Student: The target is bacterial 6-carboxy-5,6,7,8-tetrahydropterin synthase: MFELIIDTDFAAAHNLRGYKGQCENLHGHNWKVQVVLKSEKLDNLGMVIDFREAKKLIGDVTKKFDHTYLNDMEHFKAENPTTENISRMIYRELTSAMPSGIKVEKVTTWESDRCGATYFE

The starting nanobody is: QLQLVESGGGLVQAGGSMRLSCAASGFTLNYESGWHRQAPGKQRELVAKISLLLTIYDDSVKGRFTISRDNTKNTVYLQMNSLKVEDTAVYYCAAELYDDASRETYWGQGTQVTVSS

The predicted pose of the binder on its target:
Amino acid sequence: MFELIIDTDFAAAHNLRGYKGQCENLHGHNWKVQVVLKSEKLDNLGMVIDFREAKKLIGDVTKKFDHTYLNDMEHFKAENPTTENISRMIYRELTSAMPSGIKVEKVTTWESDRCGATYFE
Amino acid sequence: QLQLVESGGGLVQAGGSMRLSCAASGFTLNYESGWHRQAPGKQRELVAKISLLLTIYDDSVKGRFTISRDNTKNTVYLQMNSLKVEDTAVYYCAAELYDDASRETYWGQGTQVTVSS
Repeated sequence: MFELIIDTDFAAAHNLRGYKGQCENLHGHNWKVQVVLKSEKLDNLGMVIDFREAKKLIGDVTKKFDHTYLNDMEHFKAENPTTENISRMIYRELTSAMPSGIKVEKVTTWESDRCGATYFE
Repeated sequence: QLQLVESGGGLVQAGGSMRLSCAASGFTLNYESGWHRQAPGKQRELVAKISLLLTIYDDSVKGRFTISRDNTKNTVYLQMNSLKVEDTAVYYCAAELYDDASRETYWGQGTQVTVSS
């Protein structure tokens, strides 16, 4: 069993509707994202997936967040764009995007160097 | 009762166009949905899917087929242009339903698409 770890980031603003505190006001983060992929199989070159391909697939998702106001995304009109909900959305989008035989094991999103949330299924 | 109801299949000449529709009832299409097809003697294969952020196509249909979703009608569509005989198959609508961490895939009954030369 192999795990691959890919780190990336995006810059986006959000606010938490109904929160009693400064997080209800518009603010931004440089969000860090860690994706862990899992597979039992290697290709003819001994890779689970080419890291360039993995980074492209992950980037196709994170680019939708980058330089945006997350609350305007259709999904985040129905729920607050908390770090937890961001991780879950990225996890499910990447699960859709990954080739057969490669599982998204977990996604961790960091709103700061010290605070992150992990989603897995 | 949760179900996916497909429509729009039938017979079409090569080079023609056809639009498939899949309406969900009993649940909301709020995540991944799409189309798979199965030709005689072959395994079911992905044709196209749409998630919250992405559209994904099999290489054999890129540039010819377009998937879309109308959230107000709770319906996913597959517009098929420039149809080829090898596109002949039963086309199945599929949708992922999430309940917290639990996920289930629901399938439609399938609709036959036949492309004649």

Tutor: All structures and binding effects here are computed predictions, not laboratory measurements.

Student: Numbering each chain sequentially, does the binder substitution Tyr31Glu do anything to binding at all?

Tutor: Not really, it's predicted to be neutral, so the starting design remains our baseline. In CDR1, tyrosine rests against the target's Arg92, whereas glutamate only grazes its His75. Binder Ile56 gains contact with target Ser96, perhaps compensating.

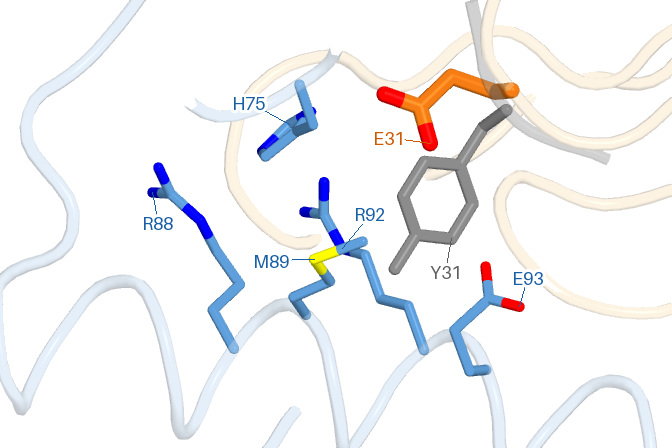
Tyr31Glu, with the old side chain gray, the new one orange, and target residues including His75 and Arg92 blue. Only one of the repeated predictions is pictured each time, with dashes for its possible hydrogen bonds; only those that persist from model to model count as bonds in the text.

Student: Can you tell me whether Ser51Thr improves or worsens binding?

Tutor: It improves predicted binding and becomes the baseline. Both side chains hydrogen-bond from CDR2 to target Glu93. Threonine's extra methyl may help hold the hydroxyl in position.

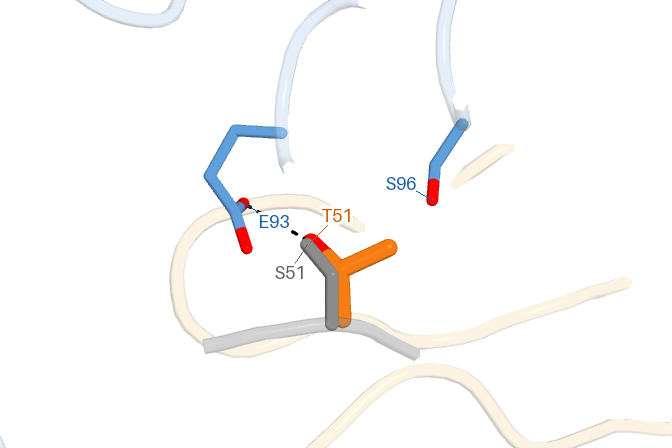
Ser51Thr beside target Glu93 and Ser96.

Student: Tell me plainly whether Asn30Lys helps or harms binding.

Tutor: Neither, really, in the prediction, so the baseline stands. This CDR1 asparagine has no consistent target contact, and lysine merely brushes target His75.

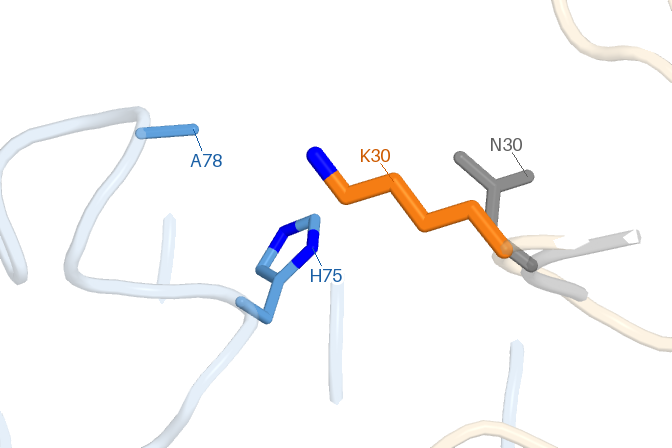
Asn30Lys with target His75 and Ala78.

Student: Does Lys49Asn do anything to binding?

Tutor: Yes, it greatly weakens predicted binding. The CDR2 lysine lies against target Ser96 and hydrogen-bonds to its backbone. Asparagine may be too short to reach, though this variant has no reliable modelled placement to inspect.

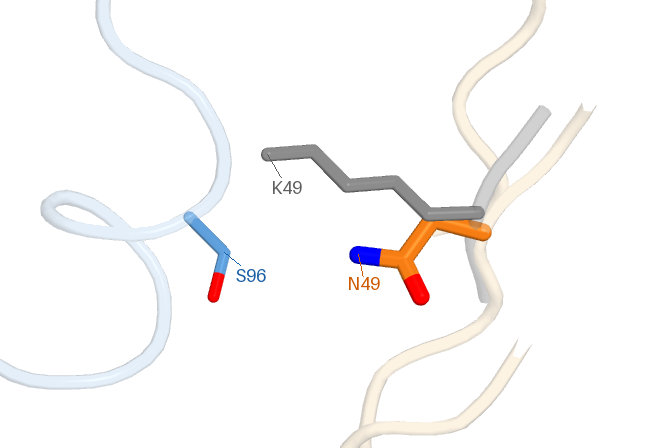
Lys49Asn beside target Ser96.

Student: Do Lys49His, Thr51His and Asp100Tyr together improve or worsen binding?

Tutor: They worsen predicted binding severely. The original residues hydrogen-bond to target Ser96, Glu93 and Arg92 respectively, and the variant cannot be placed with confidence. Bulky rings might disrupt those bonds, but this combination doesn't apportion the blame.

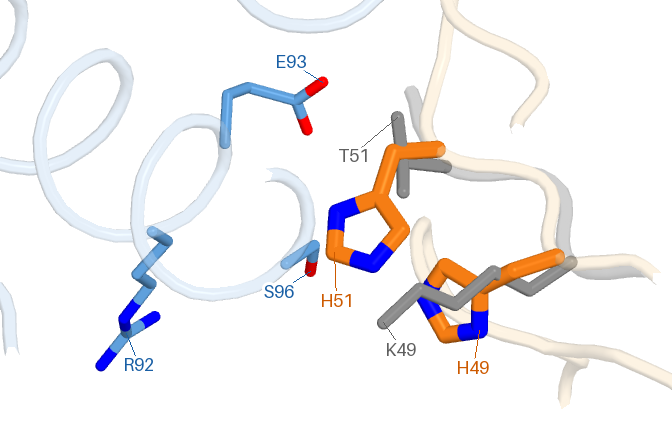
Thr51His and Lys49His laid onto the baseline pose, with target Arg92, Glu93 and Ser96.

Student: Does combining Thr28Ile, Tyr31Glu and Ala101Pro help or harm?

Tutor: It harms predicted binding. Binder position 31, which touches target His75 in this baseline, forms a salt bridge with target Arg92 instead, and binder Tyr98 gains contacts with target His75, Arg88 and Met89. Position 28 in CDR1 stays unengaged, while 101 in CDR3 loses its faint touch on target Tyr119 and Glu121. These contacts don't readily explain the decline.

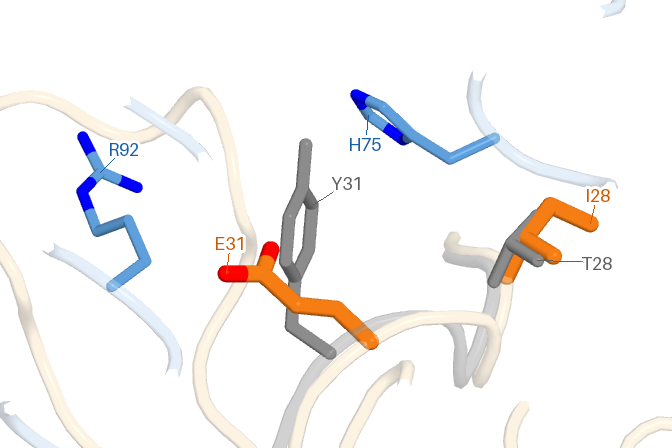
Tyr31Glu and Thr28Ile with target His75 and Arg92.

Student: Does Thr51His alone do anything?

Tutor: Yes, it sharply weakens predicted binding, leaving no dependable pose. Threonine's small hydroxyl-bearing side chain bonds to target Glu93, and a histidine ring probably cannot fit the same space.

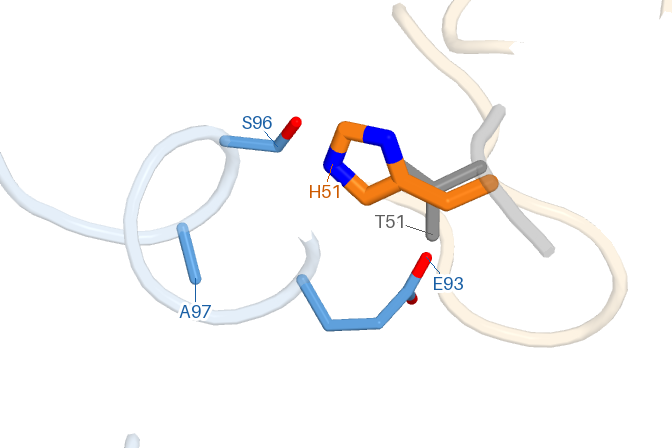
Thr51His laid onto the baseline pose, with target Glu93, Ser96 and Ala97.

Student: Can you tell me whether Leu53Met improves or worsens binding?

Tutor: It worsens it in the model. This CDR2 leucine nestles among target Lys64, Phe65, Met89 and Glu93, with its backbone bonded to Glu93. Methionine keeps all that and reaches target Val61, while binder Tyr31 gains a hydrogen bond to target Arg92. The added contacts don't account for a loss; perhaps the more flexible methionine costs more to hold still.

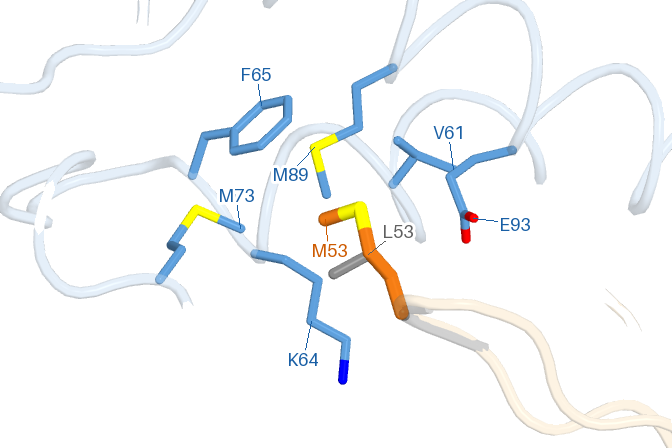
Leu53Met among target Val61, Lys64, Phe65, Met89 and Glu93.

Student: Tell me plainly whether Leu54Lys helps or harms.

Tutor: It harms predicted binding badly, and no convincing pose emerges. The CDR2 leucine sits against target Asp60 and Val61. Lysine could in principle pair with the aspartate, but this spot seems to prefer nonpolar packing.

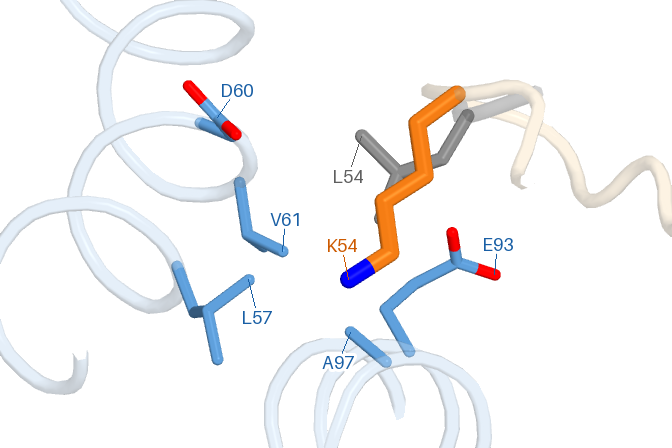
Leu54Lys laid onto the baseline pose, near target Leu57, Asp60 and Val61.

Student: Does Arg103Lys change binding at all?

Tutor: Not really, it's computed to be neutral and isn't kept. The CDR3 arginine only skims target Thr95, so lysine apparently gives up little by losing that touch.

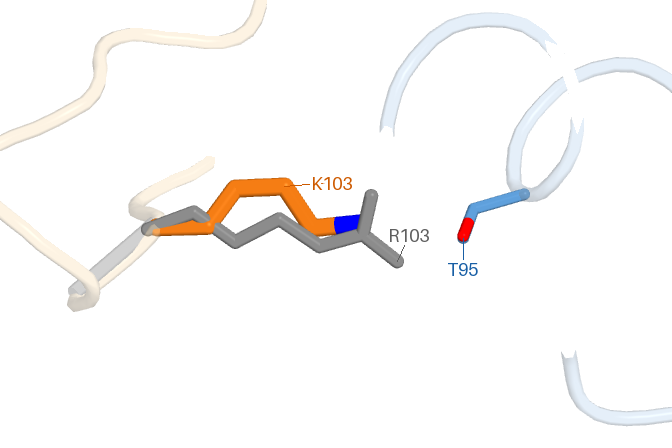
Arg103Lys with target Thr95.

Student: Do Lys49Thr, Leu53Glu and Ala101Tyr improve or worsen binding?

Tutor: They worsen predicted binding greatly, with no trustworthy placement. Threonine probably cannot reach the backbone of target Ser96, and glutamate would bring charge beside the target's nonpolar Phe65 and Met89. Tyrosine adds bulk where alanine grazes target Tyr119 and Glu121. Their separate effects are unresolved.

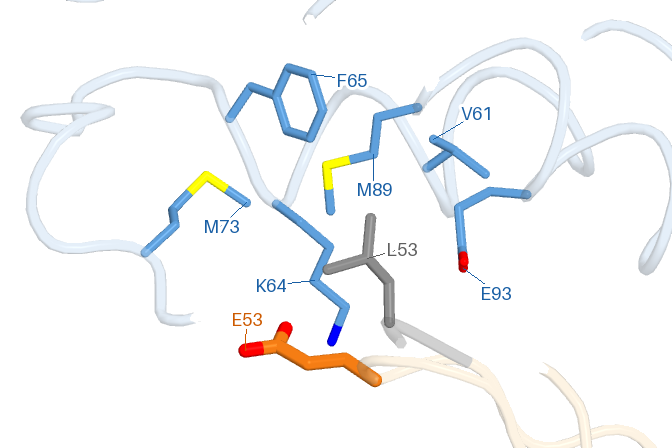
Leu53Glu laid onto the baseline pose, near target Lys64, Phe65, Met89 and Glu93.

Student: Do Thr51Asn, Leu52Glu and Tyr98Gly help or harm?

Tutor: They do great harm to predicted binding, and the pose becomes uncertain. Together they alter a hydrogen-bond partner of target Glu93, put charge where leucine covers target His75 and Met89, and remove the CDR3 ring lying against target Arg92. Any of these could contribute.

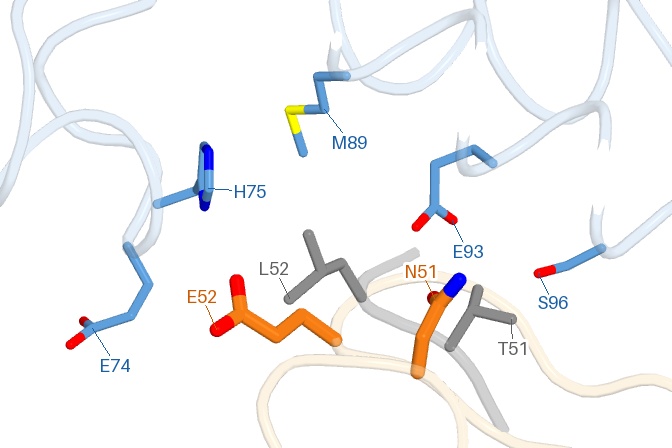
Leu52Glu and Thr51Asn laid onto the baseline pose, near target His75, Met89 and Glu93.

Student: Do Thr55Lys, Asp100Gly and Ala101Pro do anything to binding?

Tutor: Yes, they strengthen predicted binding, and all three join Ser51Thr in the baseline. Position 55 in CDR2 has no stable target contact either way. Glycine keeps aspartate's backbone hydrogen bond to target Arg92, and proline adds a light touch there to those on target Tyr119 and Glu121. The pair might favor a useful CDR3 turn, but no substitution earns individual credit, and Ala101Pro also appears in an earlier variant that fares worse.

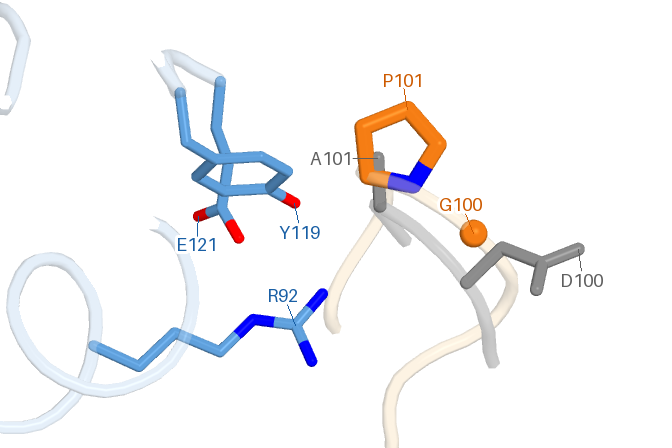
Ala101Pro and Asp100Gly with target Arg92, Tyr119 and Glu121.

Student: Can you tell me whether Lys49Gln improves or worsens binding?

Tutor: It worsens predicted binding drastically. Glutamine scarcely reaches target Ser96 and loses the bond to its backbone, although binder Ile56 gains contact with that serine. Lysine's length and charged tip may both matter.

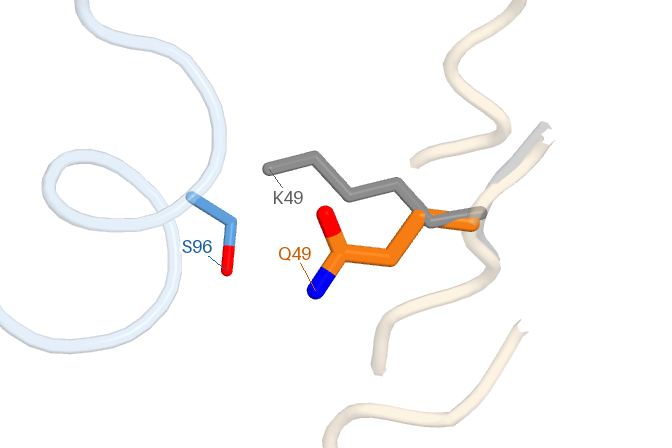
Lys49Gln beside target Ser96.

Student: Tell me plainly whether Lys49Leu, Thr51Lys and Leu53Gln help or harm.

Tutor: They harm predicted binding severely, with no credible pose. Leucine's side chain cannot hydrogen-bond to target Ser96, lysine may crowd target Glu93 despite their opposite charges, and glutamine brings polarity toward target Phe65 and Met89. The variant doesn't separate these possible causes.

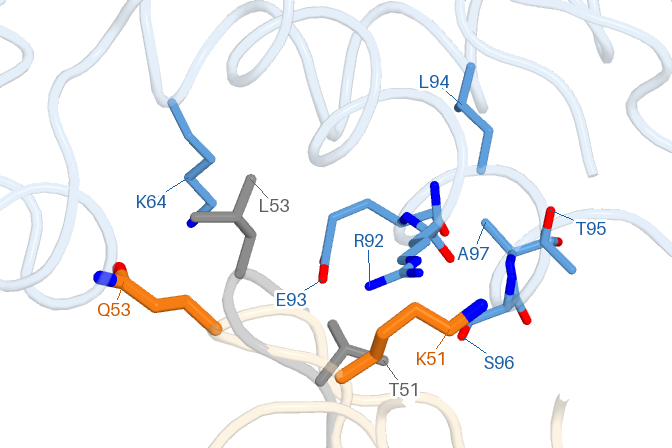
Leu53Gln and Thr51Lys laid onto the baseline pose, near target Lys64, Glu93 and Ser96.

Student: Does the binder's Glu96Val do anything to binding at all?

Tutor: Yes, it strengthens predicted binding and enters the baseline. Neither residue at this CDR3 position contacts the target consistently, and binder Lys49 loses its packing against target Ser96 while keeping the hydrogen bond. The contacts don't explain the gain; valine might support the loop's shape.

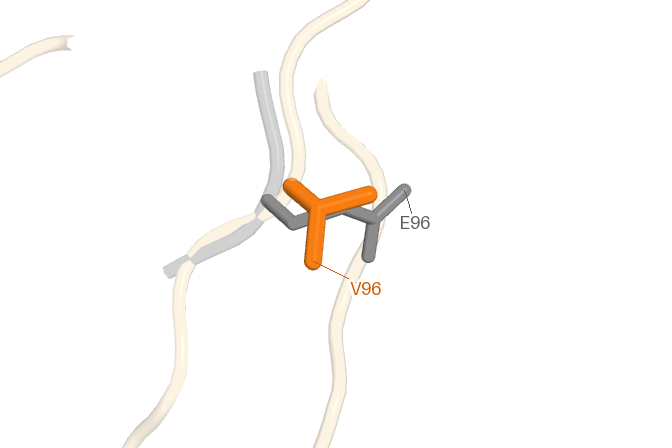
Glu96Val, with no target residue close enough to be drawn.

Student: Which design comes out best overall?

Tutor: The one carrying Ser51Thr, Thr55Lys, Glu96Val, Asp100Gly and Ala101Pro. Its interface is confidently modelled, and it is predicted to bind far better than the start.

Its sequence is: QLQLVESGGGLVQAGGSMRLSCAASGFTLNYESGWHRQAPGKQRELVAKITLLLKIYDDSVKGRFTISRDNTKNTVYLQMNSLKVEDTAVYYCAAVLYDGPSRETYWGQGTQVTVSS

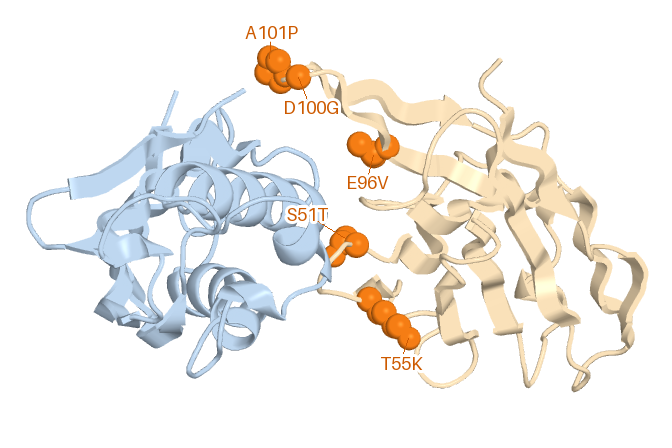
The final complex, with the target pale blue, the binder pale orange, and side chains that differ from the start as orange spheres.

Student: What does this target want from a binder?

Tutor: The predictions favor an interface centered on CDR2: Lys49 reaching the backbone of target Ser96, and a small hydroxyl side chain at 51, preferably threonine, bonding to target Glu93. They favor keeping leucines at 52 to 54, against target His75, Met89, Phe65 and Asp60, with the backbones of 52 and 53 also bonding to Glu93.

Around that core, binder Glu32 bonds to target Ser96, while binder Tyr98 and the backbone at 100 engage target Arg92. Valine is favored at binder position 96, as are Lys55, Gly100 and Pro101 as a set, and positions 30, 31 and 103 tolerate the single substitutions tried. The predictions argue against shortening Lys49, putting bulk at 51, or bringing charge into the leucine stretch, where even methionine at 53 falls short.